Biochemist: The target is a Burkholderiales protein annotated as a predicted transcriptional regulator, possibly just one domain of it.

Target sequence: MSMIRAIRDRLGDTQTQLAQGMGCSQSNVSLYEKGQTVPPSAAKALIAYATTKGVKVTFEDIYGEASHGSAALVSLAPQKGARA

Starting nanobody: EVQLVESGGGVVQPGGSLRLSCAASGSTGRISWAAWYRQAPGKQRELVALINSNNFAVSADSVKGRFTISRVNAKDTVYLQMNSLRPEDTALYYCYMLFDYRGSVGEYWGQGTLVTVSS

Predicted complex (target, then binder):
């Protein structure tokens, strides 16, 4: 079961309902459930929408394994001032 | 730089209504979604309502049926219509907007507008 499918089951939503709540298309939701990467803005929208339904969704719920908050940022930029 | 300015807060009697406004200036993208949050003394900030780029609007269960978020003509302005106000709605209300521009996200918060519900 995909991460997004599991979240949708917790919400009790159809793909169309989740898409409306996330501000995207049903096709986007279908692709996310098939493994397409969820953009950060969509992830934040999903979390906020889930909160309005009393469901707590975390970053780990959306992306799977503990990504250390932002695995892409960690893997792109070693810390300790590398961004200066 | 984007700045969010809230207005419309004030003192109102129980059962009354207020309409909060939040206007963004300096924006260079479009709103991906916007929301109103509130924080009462001694409480954590909580989501009150959101509206997204599909114009789908939803309110949290605690205010469902009483508060409605909206926006006009895809402008950088959102509203919160607050009806049937109760003393427990007393809080500092914050506007939040997430802008999306070419895959970059910008998150912005207003400074808050105070709503007090008391006689």
């Amino acid at each position: 079961m995909s991460m997004i499918r599991a979240i949708r089951d917790r919400l009790g939503d159809t793909q169309t309902q989740l898409a409306q709540g996330m501000g995207c298309s049903q096709s986007n939701v279908s692709l996310y459930e098939k493994g397409q990467t969820v953009p950060p803005s969509a992830a934040k929208a999903l979390i906020a929408y889930a909160t309005t339904k009393g469901v707590k969704v975390t970053f780990e719920d959306i992306y799977g394994e503990a990504s250390h908050g932002s695995a892409a940022l960690v893997s792109l930029a070693p810390q300790k001032g590398a961004r200066a | 730089e984007v700045q969010l300015v809230e207005s419309g807060g004030g003192v109102v009697q129980p059962g009354g209504s207020l309409r909060l406004s939040c206007a963004a200036s300096g924006s260079t993208g479009r709103i991906s979604w916007a929301a109103w949050y509130r924080q009462a003394p001694g409480k954590q900030r909580e989501l009150v309502a959101l509206i997204n780029s599909n114009n789908f609007a939803v309110s949290a269960d605690s205010v469902k049926g009483r508060f409605t978020i909206s926006r006009v003509n895809a402008k950088d302005t959102v509203y919160l219509q607050m009806n049937s106000l109760r003393p427990e709605d007393t809080a500092l209300y914050y506007c939040y907007m997430l802008f999306d521009y070419r895959g970059s996200v910008g998150e912005y918060w207003g400074q808050g507008t105070l709503v007090t519900v008391s006689s």

Structural biologist: Every structure and binding change here comes from computation rather than experiment.

Biochemist: With each chain numbered sequentially, the first step is W33F+L50W in the binder. What do those residues touch?

Structural biologist: W33 in CDR1 packs against target K44, A45 and A48, and L50 in CDR2 against target A48, Y49 and T52. Predicted affinity is much lower, with no reliable pose. Tryptophan may be too bulky at 50, but the mutations aren't separated.

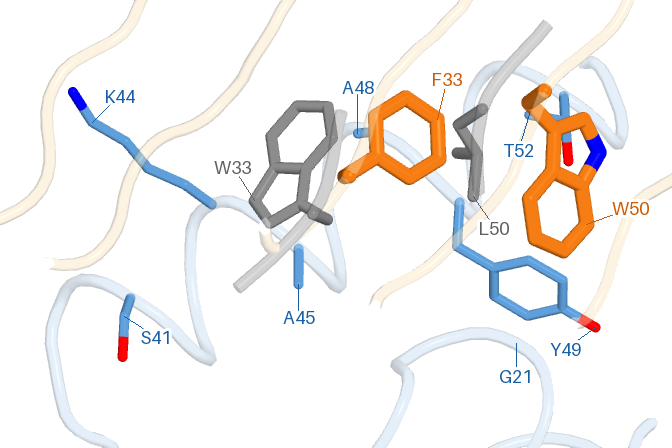
W33F+L50W near target K44, A45, A48, Y49 and T52, with old side chains gray, new ones orange and target residues blue. Each close-up shows one of several predicted models, with close polar atoms joined by dashes; the description keeps to bonds found in a majority of the models.

Biochemist: What about I31L+N54R?

Structural biologist: I31 has no steady contact; N54 in CDR2 lies against target G23 and hydrogen-bonds to the C24 backbone. The pair outperforms in silico and becomes the incumbent. L31 stays out of contact, while R54 spans target G23, C24 and S25, although the backbone hydrogen bonds from binder 53 and 54 drop out. Arginine's longer reach along that loop may help, but its share is uncertain.

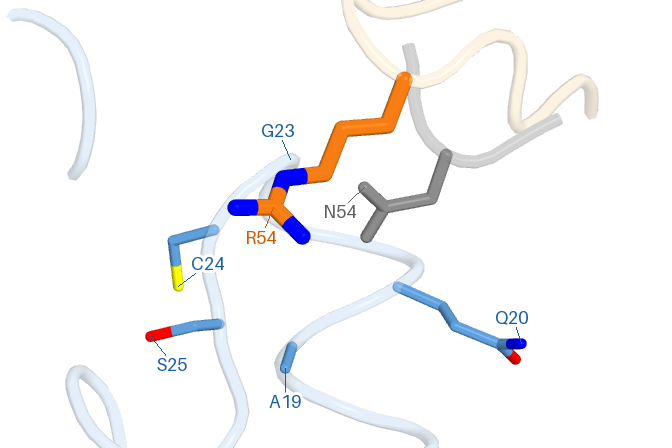
N54R beside target G23, C24 and S25.

Biochemist: And S59Q+E107W?

Structural biologist: S59 grazes target T52, and E107 in CDR3 packs against target K44, forming a salt bridge. This is expected to be a much weaker binder, and it finds no dependable pose. Losing the lysine's charge partner is a plausible cause, though Q59 could contribute.

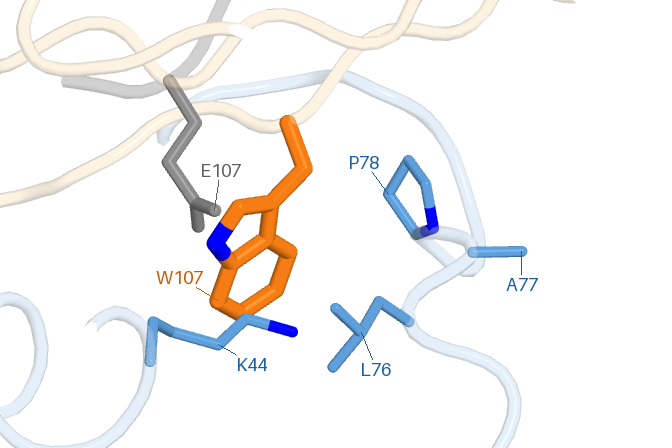
E107W near target K44.

Biochemist: How does N52T+Y108W fare?

Structural biologist: N52 hydrogen-bonds to the backbone of target Q20 and rests on G23; Y108 has no regular partner. The variant underperforms badly in silico, leaving its placement uncertain. Threonine, shorter and branched, may not reach the backbone as asparagine's amide does.

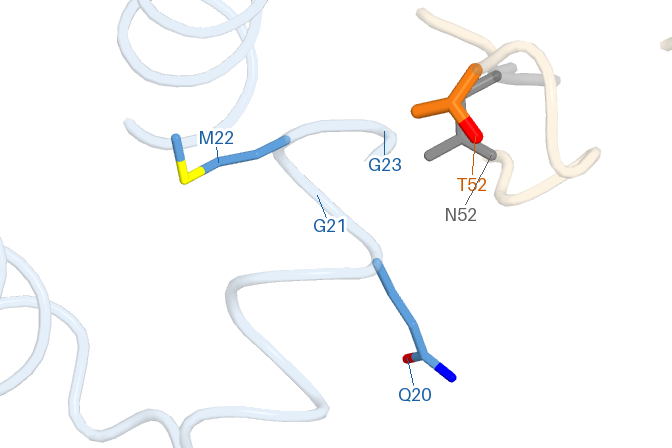
N52T beside target Q20, G21 and G23.

Biochemist: Next is L50N+Y108R.

Structural biologist: L50 covers target A48 and T52, and Y108 again lacks a steady contact. Predicted affinity is far lower, without a trustworthy pose. A polar amide probably suits those methyl groups poorly, though I can't exclude an effect of R108.

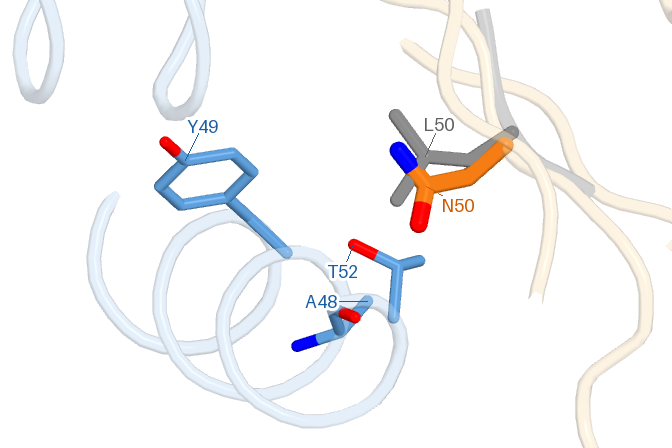
L50N overlaid on the earlier design's pose, near target A48, Y49 and T52.

Biochemist: What does G106S do?

Structural biologist: G106 in CDR3 doesn't consistently touch the target. Predicted affinity is essentially unchanged, so the incumbent stays. Serine makes no lasting contact either, which probably explains the indifference.

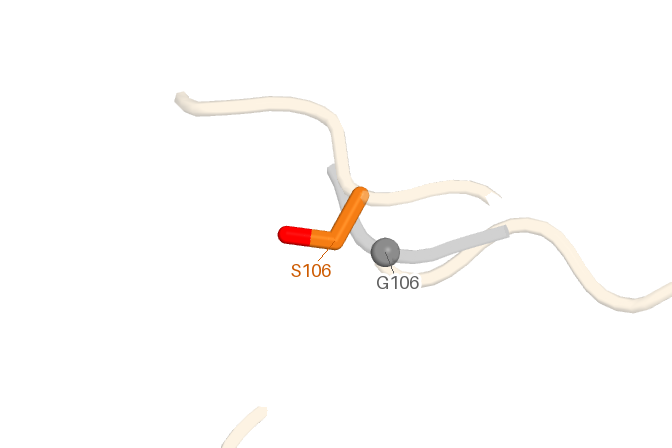
G106S, with no target residue near enough to draw.

Biochemist: And W33F by itself?

Structural biologist: W33 sits on target K44, A45 and A48. The mutant is expected to be a stronger binder and takes over as incumbent. Phenylalanine keeps those contacts, and binder D100 now packs against and hydrogen-bonds to target S41. The smaller ring may let the binder settle better on this helix. It also points to L50W as the problem in the first step.

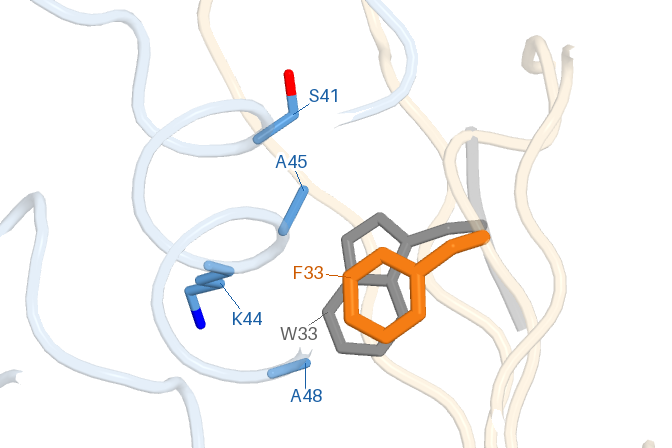
W33F against target S41, K44, A45 and A48.

Biochemist: Then L50N+E107I?

Structural biologist: L50 touches target T52, and E107 pairs with target K44. In silico, the combination underperforms by a wide margin and yields no convincing pose. It removes both a hydrophobic contact and a salt bridge, and either loss might be enough.

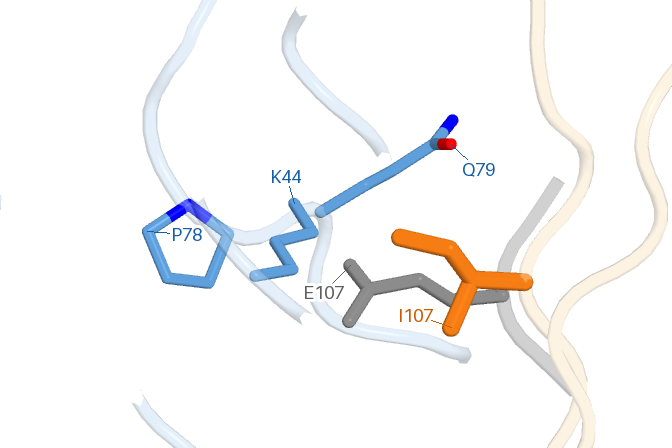
E107I superimposed on the earlier design's pose, near target K44.

Biochemist: What happens with L50I+Y96A?

Structural biologist: L50 rests on target T52, while Y96 in CDR3 only brushes target K44. Predicted affinity is much lower. I50 touches target A48, Y49 and T52, but the pose shifts, A96 has no steady contact, and binder E107 stops packing on K44. Isoleucine's branching or the missing tyrosine ring could be unseating the binder; touching more residues needn't mean fitting better.

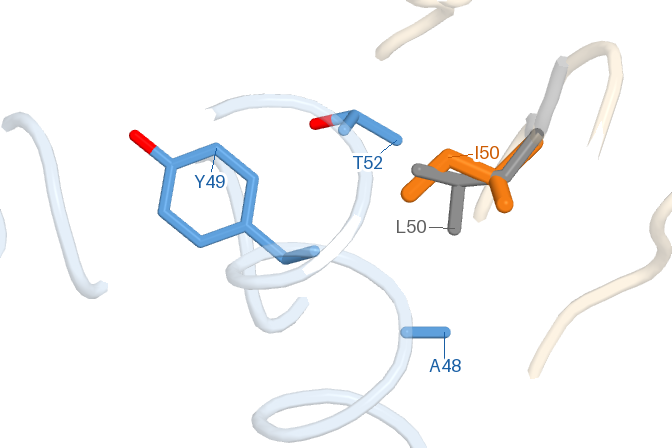
L50I beside target A48, Y49 and T52.

Biochemist: How about F33L?

Structural biologist: F33 packs against target K44, A45 and A48. We expect a far weaker binder. Leucine only skims the two alanines and loses the lysine. Since tryptophan and phenylalanine both cover this patch, it seems to need a broad aromatic face, beyond mere hydrophobicity.

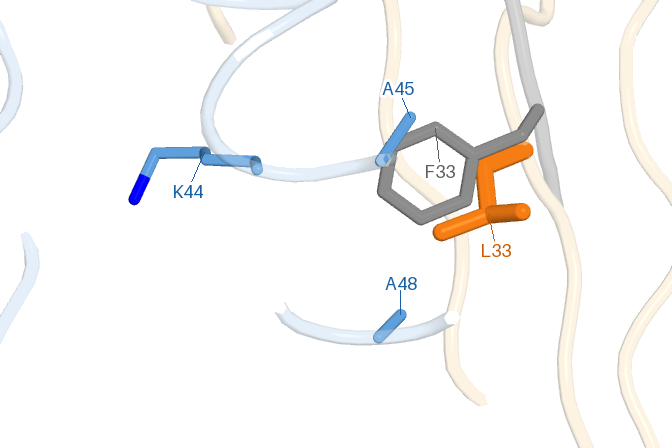
F33L near target K44, A45 and A48.

Biochemist: And G103L?

Structural biologist: G103 in CDR3 has no stable contact. The mutant performs on a par with the incumbent in silico and isn't kept. Leucine finds no partner either, so its extra surface apparently goes unused.

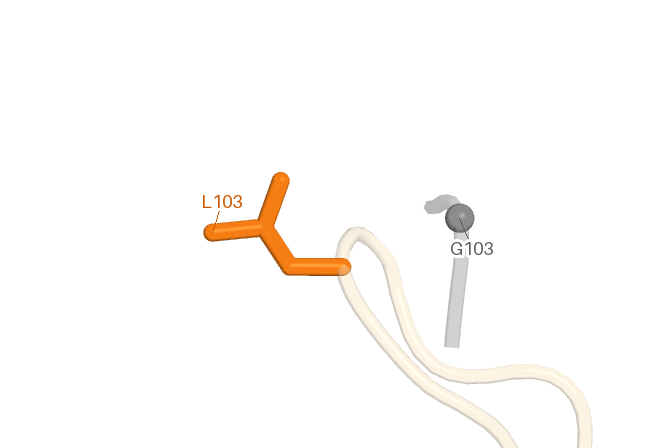
G103L, with no target residue within drawing range.

Biochemist: What about F56Q+G103L?

Structural biologist: F56 in CDR2 lies on target Q20, G21 and Y49, while G103 has no steady contact. Predicted affinity is sharply lower, and no pose is credible. Because G103L alone is neutral, F56Q is the likely cause. A flexible, polar glutamine presumably can't replace a ring lying against glycine and tyrosine.

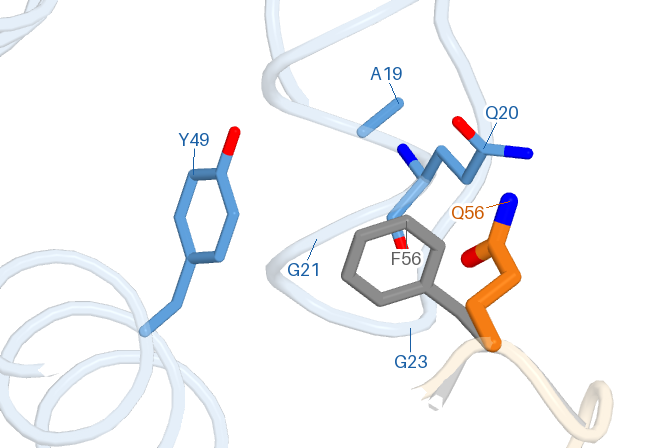
F56Q placed on the earlier design's pose, near target Q20, G21 and Y49.

Biochemist: Now T28I+S32V, both in CDR1?

Structural biologist: T28 has no consistent contact, and S32 just reaches target S41. This variant outperforms the incumbent in silico and replaces it. V32 packs against S41, I28 remains out of contact, and binder F33 loses its packing on target K44. Valine may fill the space beside S41 better, though neither mutation is tested alone.

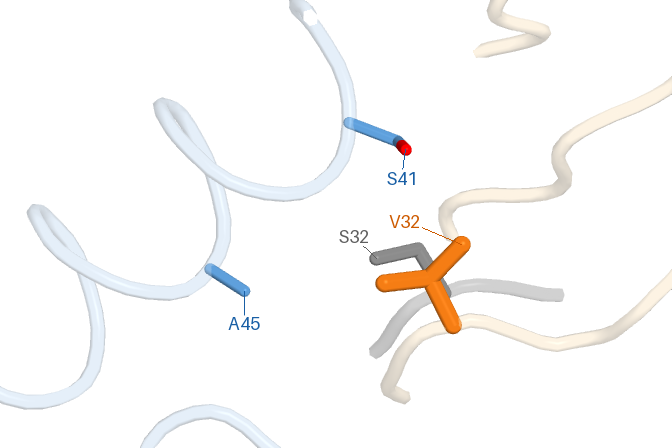
S32V beside target S41 and A45.

Biochemist: What of F33W+L50V?

Structural biologist: F33 covers target A45 and A48, and L50 covers target A48 and T52. The result is expected to be a much weaker binder, with no settled pose. Earlier designs dock with W33, so I suspect the shorter, branched valine, perhaps compounded by giving up phenylalanine's advantage.

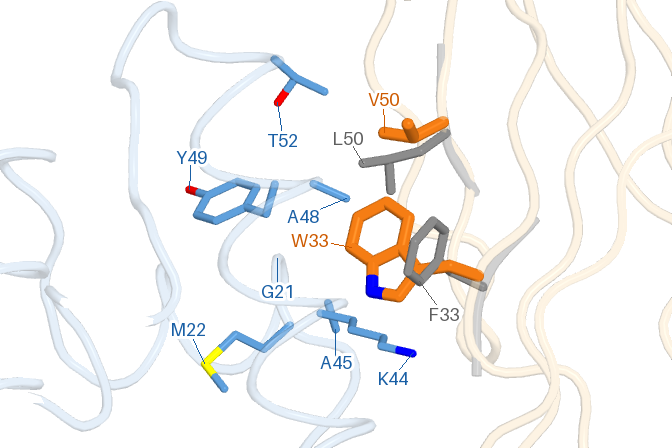
F33W+L50V near target A45, A48, Y49 and T52.

Biochemist: And L50Y+S53R?

Structural biologist: L50 packs on target A48 and T52; S53 in CDR2 lightly touches target G23. The pair underperforms severely in silico and can't be placed with confidence. Both side chains grow, so either could crowd the interface.

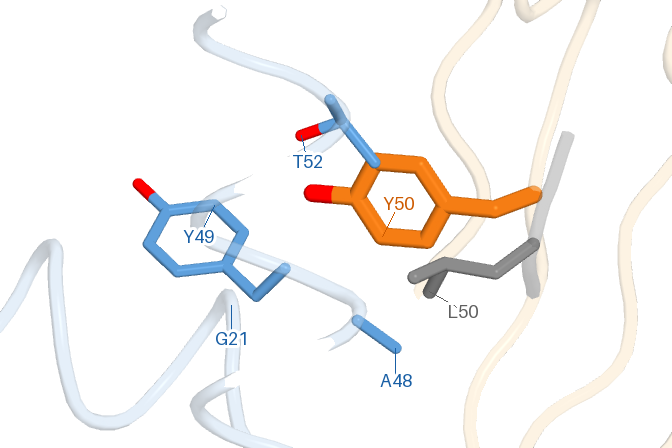
L50Y near target G21, A48, Y49 and T52.

Biochemist: What does L50Y do alone?

Structural biologist: It replaces that same leucine over target A48 and T52. Predicted affinity is again far lower, with no reliable pose, so the tyrosine suffices without S53R. Its rigid ring probably doesn't fit where leucine meets the helix.

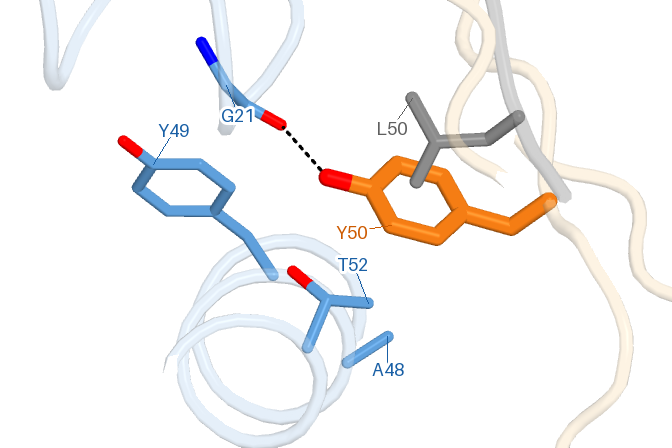
L50Y alone, beside target A48, Y49 and T52.

Biochemist: And F33E+L50V?

Structural biologist: F33 contacts target A45 and A48, and L50 target A48 and T52. This is expected to be a far weaker binder, lacking a believable pose. Glutamate would put a charge against alanines and valine would shorten the neighboring contact, but their effects can't be separated.

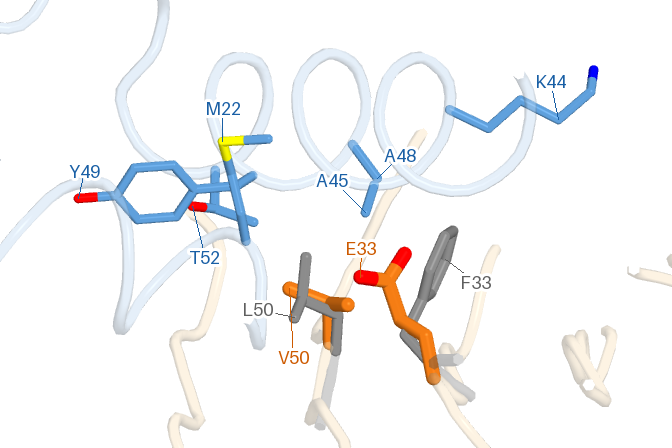
F33E+L50V mapped onto the earlier design's pose, near target K44, A45, A48 and T52.

Biochemist: Which design is best overall?

Structural biologist: The one carrying T28I+I31L+S32V+W33F+N54R. Its predicted affinity is much higher than the starting nanobody's, and its interface is modelled confidently.

Final sequence: EVQLVESGGGVVQPGGSLRLSCAASGSIGRLVFAAWYRQAPGKQRELVALINSRNFAVSADSVKGRFTISRVNAKDTVYLQMNSLRPEDTALYYCYMLFDYRGSVGEYWGQGTLVTVSS

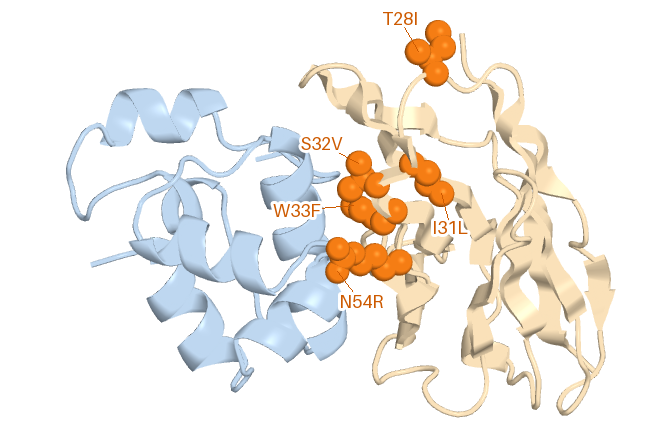
The final complex, with the target pale blue, the binder pale orange and side chains differing from the start as orange spheres.

Biochemist: So what does this target want from a binder?

Structural biologist: The predictions favor closely fitted hydrophobic cover for the target helix bearing A45, A48 and T52: phenylalanine at binder 33 and leucine at 50, flanked by the untested L47 and V58. Every variant replacing L50 fares far worse, though only tyrosine is isolated.

Around target Q20 to S25, they favor an aromatic at binder 56 and side chains that hydrogen-bond to backbone: asparagine at 52 and probably arginine at 54, which bonds to target C24 in the final model. Target K44 appears to want an acidic partner, binder E107, with L98 alongside. Target S41 takes a hydrogen bond from binder D100 and packing from V32 and V105.

The predictions argue against resizing or adding polarity at binder 50, dropping the rings at 33 or 56, and, less certainly, disturbing N52 or the salt bridge. The substitutions at binder 103 and 106, which make no steady contact, offer no computed gain.